The starting design is a nanobody that sits against helices and loops of its target, a Myb/SANT-like DNA-binding domain-containing protein from Rhizophagus irregularis.

Target sequence: MAALVPFVPPPPPPFQWTINAARQLIAERRNLHQQFERIANRHHVNAWTIIANRVFAATGFAATSRQCSTKWNTLKRGYENLSRIINNNDDDILIISPNSFNRACFANMNDEFWLQTGNYY

Starting nanobody: QVQLVESGGGLVQAGGSLRLSCTASGYNGNFYAMAWYRQAPGKERELVAAILVNGVTGYADSVKGRFTISRDNTKNTVSLQMDSLKPEDTAVYYCNAIIADDETDTNEEFWGQGTQVTVSS

The predicted pose of the binder on its target:
Amino acid sequence: MAALVPFVPPPPPPFQWTINAARQLIAERRNLHQQFERIANRHHVNAWTIIANRVFAATGFAATSRQCSTKWNTLKRGYENLSRIINNNDDDILIISPNSFNRACFANMNDEFWLQTGNYY
Amino acid sequence: QVQLVESGGGLVQAGGSLRLSCTASGYNGNFYAMAWYRQAPGKERELVAAILVNGVTGYADSVKGRFTISRDNTKNTVSLQMDSLKPEDTAVYYCNAIIADDETDTNEEFWGQGTQVTVSS
Repeated sequence: MAALVPFVPPPPPPFQWTINAARQLIAERRNLHQQFERIANRHHVNAWTIIANRVFAATGFAATSRQCSTKWNTLKRGYENLSRIINNNDDDILIISPNSFNRACFANMNDEFWLQTGNYY
Repeated sequence: QVQLVESGGGLVQAGGSLRLSCTASGYNGNFYAMAWYRQAPGKERELVAAILVNGVTGYADSVKGRFTISRDNTKNTVSLQMDSLKPEDTAVYYCNAIIADDETDTNEEFWGQGTQVTVSS
């Protein structure tokens, strides 16, 4: 038997969100916002499971409930950072972050629904 | 080492039925998600149907009510029952499977080689 070094395939790439899946995540989080307001934090995993299932059903993008909640926090931070830059007298948002993930999702989040309480229109 | 093998494709008259099957080998666990995609000549590959390990399903609008996806977790098999077939369903159909790790941000994706479905008018 020849003494050969076995080929070890490279590890798979890190899990990466597409813009389409991220936009669906935002929409599904919006749809469940009232549940997040009404339920205790320890039960939020149930709402995130519903979101993960709906993102999967709509797009085929297979993210777990934890991956969805983590991405939502990243999207919120990205929105808040970009919103702050705009408010500091930057007149051309296209120059700031052309084609960035944060810019691609900005319009989907500019109603700031996660800051609102109750049913709004 | 993971291999997906499709079967059940062929030629069928419009209005007829086919059942596609895909069996995975080289993996001892349950895939988080399994799916069927299709690609017609000159078109992009599109999601047809998908199913999570917990049984949640999603369908493209063009196939809702006509196609049914199911999986057998004990055999790592996914099936697609295709009824009321139309000439526009003609495509190469691909099996897809996903291993997801809830604690790391890594998903691993596998594809079959495809099976031809041809629907004559």

Numbering is sequential along each chain, with no antibody scheme. The binder's A33 (CDR1), A50 and L52 (CDR2) gather around target F56, while L52 and V56 meet target N53. Binder Y32 lies against target A62 and T64 and hydrogen-bonds to the backbone of A63. In CDR3, I98 touches target A62, D102 engages T64 and R66, and D105 and N107 rest on F15. N107 also hydrogen-bonds to target Q67 and the backbone of A62.

Every structure here, and every gain, loss or tie, is a computational estimate rather than a measurement.

## Round 1: positions 103, 104 and 107

Problem: What happens when CDR3 takes E to D at position 103, T to R at 104 and N to Q at 107?

Solution: Predicted binding is improved, and this becomes the current lead. Binder Q107 keeps the contacts of N107, D103 only grazes target R66 as E103 did, and position 104 still has no steady partner. The pose shifts: binder V56 reaches target F56 and the T106 backbone bonds to target Q67, while L52 leaves target N53 and D105 leaves F15. The new seating may explain the gain, but no single substitution can be credited.

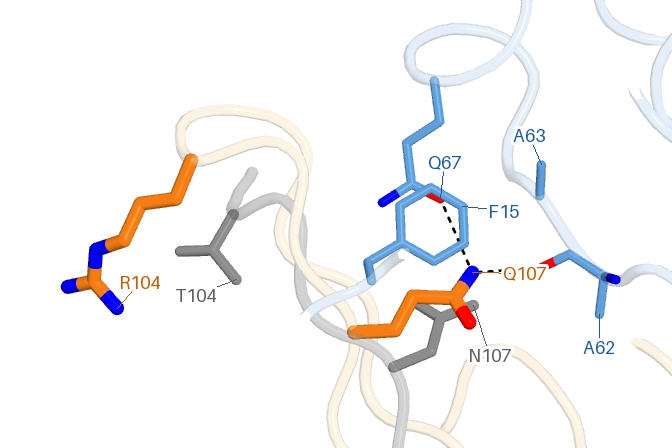
N to Q at 107 and T to R at 104 near target F15, A62, A63 and Q67, with old side chains gray, new ones orange and target residues blue. The close-ups each come from a single predicted structure, whose polar contacts are dashed; the discussion ignores those that don't recur across predictions.

## Round 2: position 32

Problem: How does Y to V at position 32, in CDR1, fare?

Solution: The variant ranks far lower and cannot be placed reliably. Binder Y32 covers target A62, A63 and T64 and bonds to the A63 backbone. Valine has neither the ring nor the hydroxyl, so it probably cannot hold this loop.

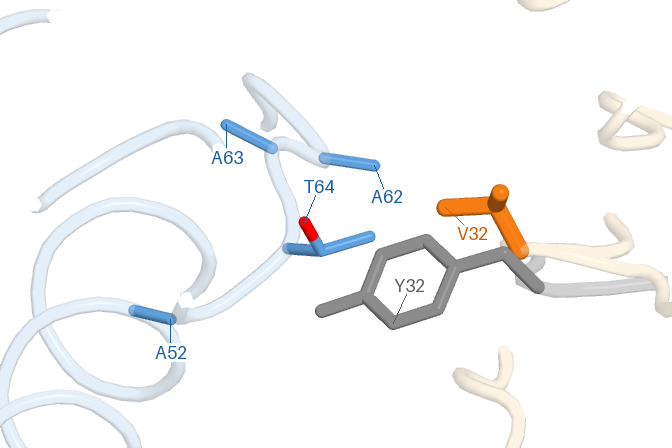
Y to V at 32, laid onto the earlier pose, with target A52, A62, A63 and T64.

## Round 3: position 52

Problem: What follows from L to V at position 52, in CDR2?

Solution: The modelled interaction gets much weaker, and the pose becomes uncertain. Binder L52 rests against the ring of target F56. Valine is also hydrophobic but one carbon smaller, and may fall short of it.

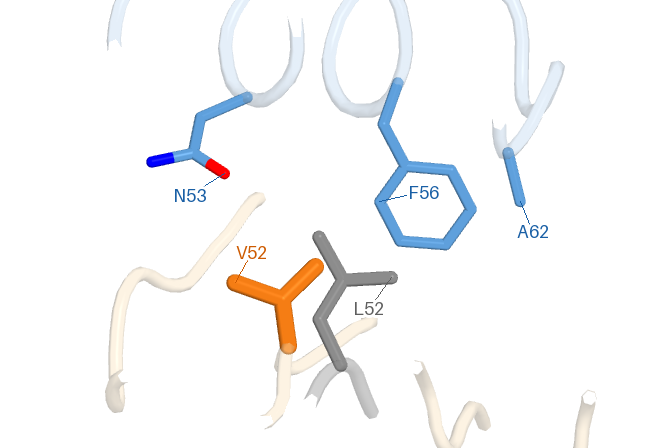
L to V at 52, with target N53, F56 and A62.

## Round 4: position 101

Problem: Does D to T at position 101, in CDR3, matter?

Solution: Predicted binding is reduced. Either residue only brushes target Q67, but the bond from the binder's T106 backbone to Q67 disappears. The aspartate may help shape the loop that presents it.

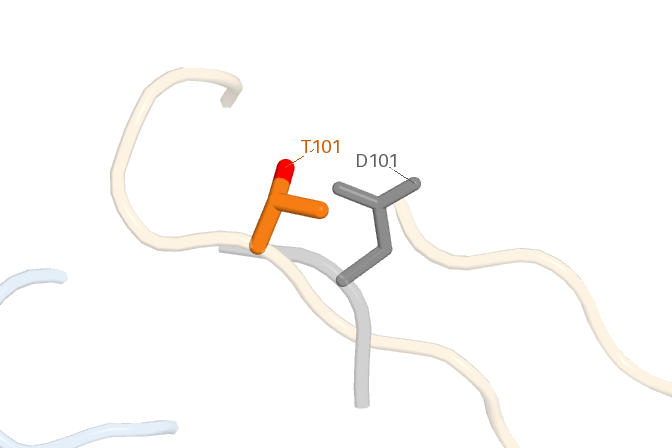
D to T at 101, with no target residue close enough to be drawn.

## Round 5: position 106

Problem: What does T to S at position 106, in CDR3, do?

Solution: It is predicted to boost binding, and S106 joins the current lead. Both residues bond to target Q67 through their backbone, so the contacts do not explain the gain. Shedding a methyl group may let the loop settle more easily.

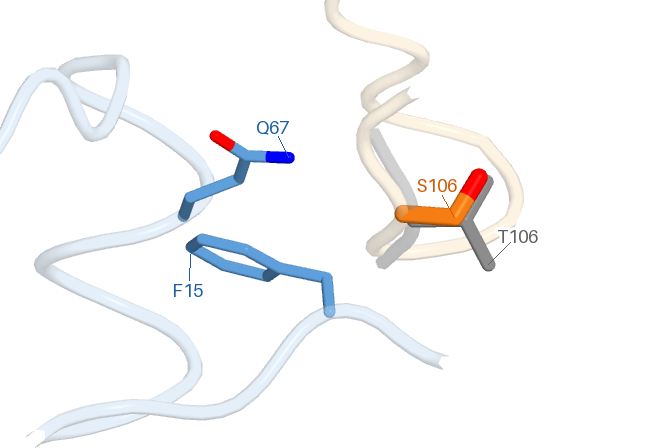
T to S at 106, with target F15 and Q67.

## Round 6: positions 50, 101 and 108

Problem: What comes of A to P at position 50 in CDR2, with D to N at 101 and E to N at 108 in CDR3?

Solution: The design ranks much lower. Binder P50 still meets target F56, N101 still skims Q67, and N108 newly grazes P12. Binder A33 gains contact with target F56 and L52 with N53, but V56 loses F56 and Q107 loses its bond to Q67. Those losses may outweigh the gains, though the responsible substitution is unknown.

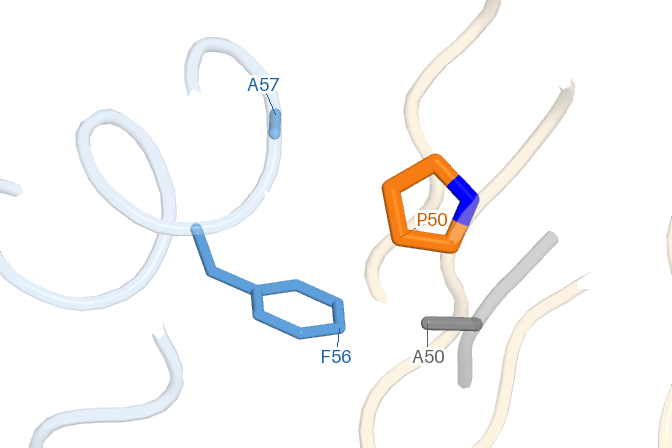
A to P at 50, with target F56 and A57.

## Round 7: position 103

Problem: How does the design respond to D to N at position 103, in CDR3?

Solution: The modelled interaction gets weaker. In the current lead, binder D103 now forms a salt bridge with target R66, whereas neutral N103 makes no lasting contact. The lost charge may contribute, but one replacement cannot show that the bridge is required.

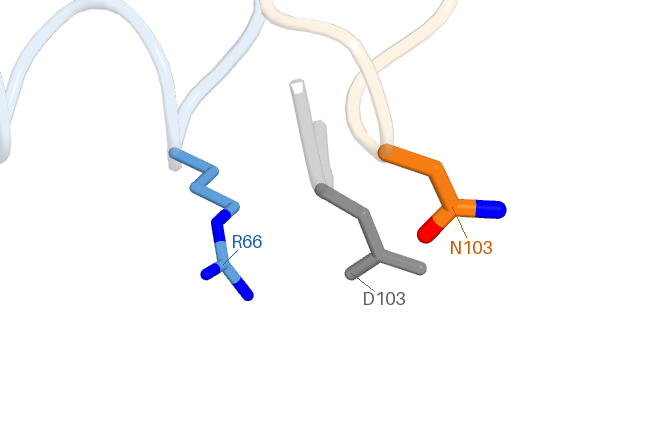
D to N at 103, with target R66.

## Round 8: position 102

Problem: And next door, D to Q at position 102?

Solution: This is predicted to diminish binding. Binder D102 hydrogen-bonds to target T64 and nestles against T64 and R66. The longer, neutral Q102 bonds to target S65 instead, and binder D103 loses its salt bridge. A short acid seems to suit this spot beside an arginine.

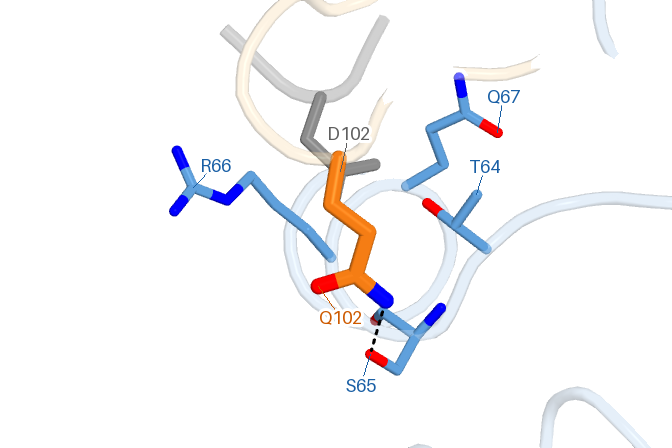
D to Q at 102, with target T64, S65, R66 and Q67.

## Round 9: position 51

Problem: What is the effect of I to S at position 51, in CDR2?

Solution: Predicted binding is essentially unchanged, and the current lead stays. Binder I51 has only a glancing contact with target F56 and S51 has no steady one, so there is apparently little to lose.

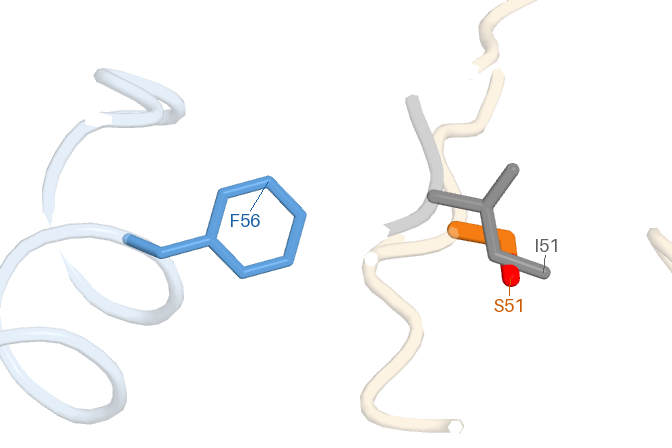
I to S at 51, with target F56.

## Round 10: positions 32, 102 and 106

Problem: What if Y to W at position 32, in CDR1, comes with D to E at 102 and S to Y at 106, in CDR3?

Solution: Predicted binding is sharply reduced, with no dependable pose. In the current lead these binder positions hold target A62 to T64, R66 and Q67. All three side chains grow, so crowding is plausible, but their effects cannot be separated.

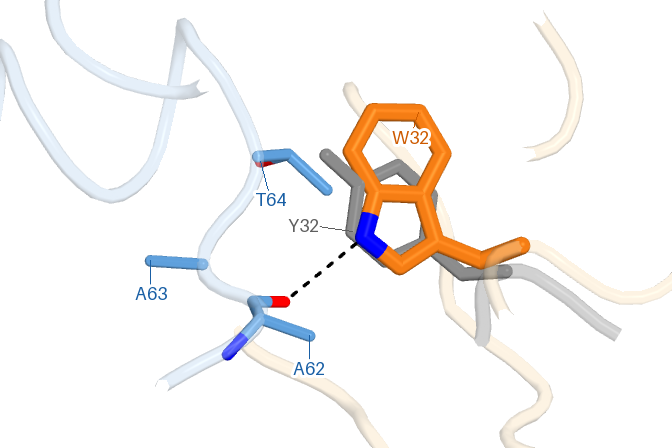
Y to W at 32, with target A62, A63 and T64.

## Round 11: position 58

Problem: Where does G to S at position 58, in CDR2, leave the design?

Solution: The modelled interaction gets stronger, and S58 is carried into the current lead. The binder's glycine hardly reaches target F56. Serine fits against target F56 and A57 and hydrogen-bonds to the backbone of F56, A57 and G60. Backbone groups at a helix end often lack partners, and a small hydroxyl side chain seems well suited to them.

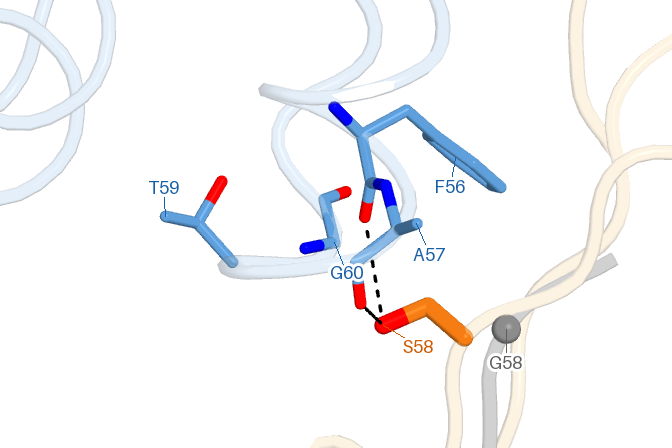
G to S at 58, with target F56, A57, T59 and G60.

## Round 12: position 52

Problem: How does L to F at position 52, in CDR2, compare?

Solution: It ranks far lower, and its placement is unreliable. An aromatic ring could in principle stack with target F56, but the space binder L52 occupies may be too tight. Taken with valine, this suggests a narrow size preference.

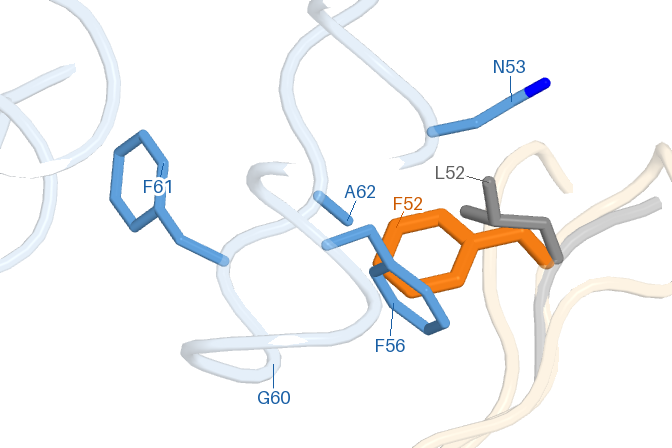
L to F at 52, laid onto the earlier pose, with target N53, F56, G60, F61 and A62.

## Round 13: position 103

Problem: What about D to T at position 103, in CDR3?

Solution: Predicted binding is about the same, so D103 stays. Like asparagine, binder T103 gives up the salt bridge to target R66 and finds no steady replacement. The bridge therefore looks dispensable, at least with S58 present. The contacts do not explain why the two substitutions differ.

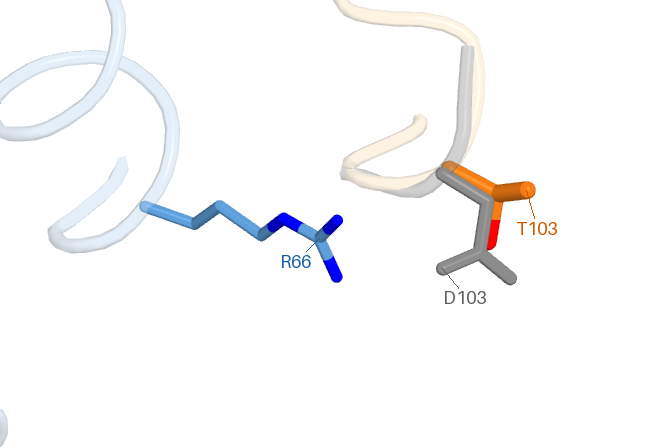
D to T at 103, with target R66.

## Round 14: position 52

Problem: What does L to I at position 52, in CDR2, bring?

Solution: The variant ranks about level, and the current lead keeps L52. Binder I52 lies against target F56 just as leucine does. The two are isomers, which supports the idea that hydrophobic volume matters here more than branching.

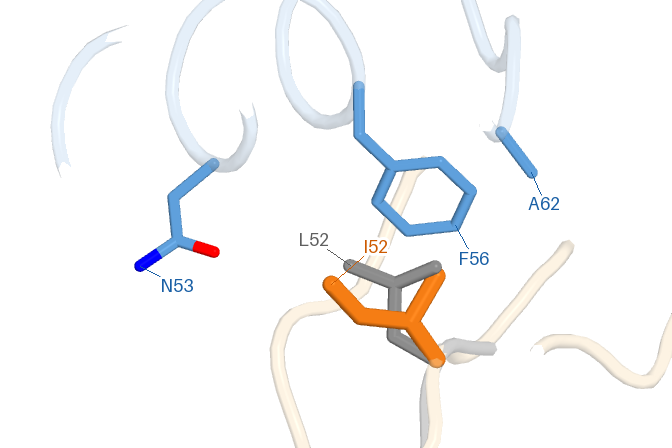
L to I at 52, with target N53, F56 and A62.

## Round 15: positions 51, 56 and 98

Problem: What results from I to L at position 51 and V to F at 56, in CDR2, with I to T at 98, in CDR3?

Solution: The combination is predicted to diminish binding greatly, and the pose shifts. The binder's new F56 keeps target N53 but trades target F56 for A57. Binder L51 has no steady contact, T98 moves onto target A62, and A33 and L52 pick up target F56 and N53 respectively. Binder S58, however, loses its fit against target F56 and its bonds to the F56 and A57 backbone. That loss is a likely cause, but no substitution is isolated.

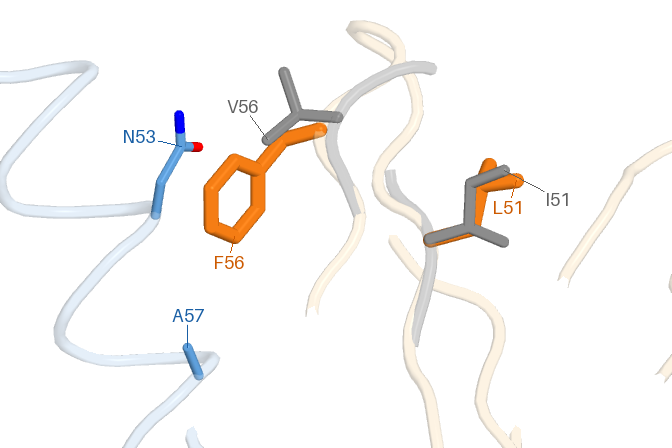
V to F at 56 and I to L at 51, with the old binder laid onto the new pose, near target N53 and A57.

## What this target wants

The best design is that of round 11, carrying S58, D103, R104, S106 and Q107. It ranks far higher than the start, and its interface is predicted with confidence.

Final nanobody: QVQLVESGGGLVQAGGSLRLSCTASGYNGNFYAMAWYRQAPGKERELVAAILVNGVTSYADSVKGRFTISRDNTKNTVSLQMDSLKPEDTAVYYCNAIIADDDRDSQEEFWGQGTQVTVSS

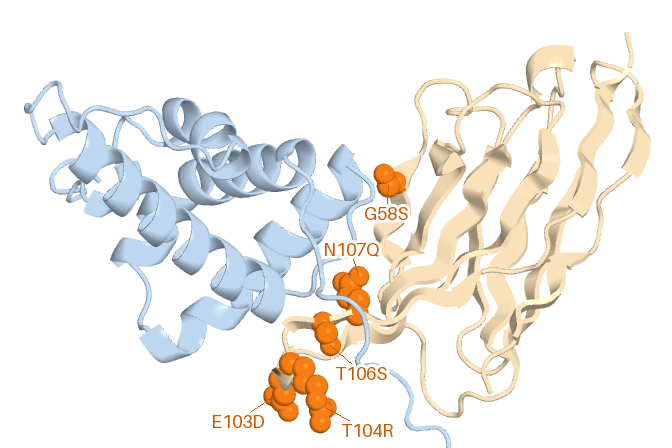
The whole final complex, target pale blue and binder pale orange, with side chains that differ from the start as orange spheres.

The predictions favor compact hydrophobic side chains around target F56: binder A50, V56, and leucine or isoleucine at 52. Beside them, serine at 58 bonds to the target backbone, and N54 bonds to target N53. They also favor tyrosine at 32 over target A62 to T64, and aspartate at 102 against T64 and R66. Near target Q67 they prefer D101 and serine at 106, while Q107, never tested alone, links target F15, A62 and Q67. Binder position 51 tolerates serine, and 103 accepts threonine in place of aspartate.

The predictions argue against valine at 32, valine or phenylalanine at 52, threonine at 101, glutamine at 102 and asparagine at 103. They also disfavor the combinations that enlarge 32, 102 and 106 together, or that disturb the bonds made by binder S58 or Q107.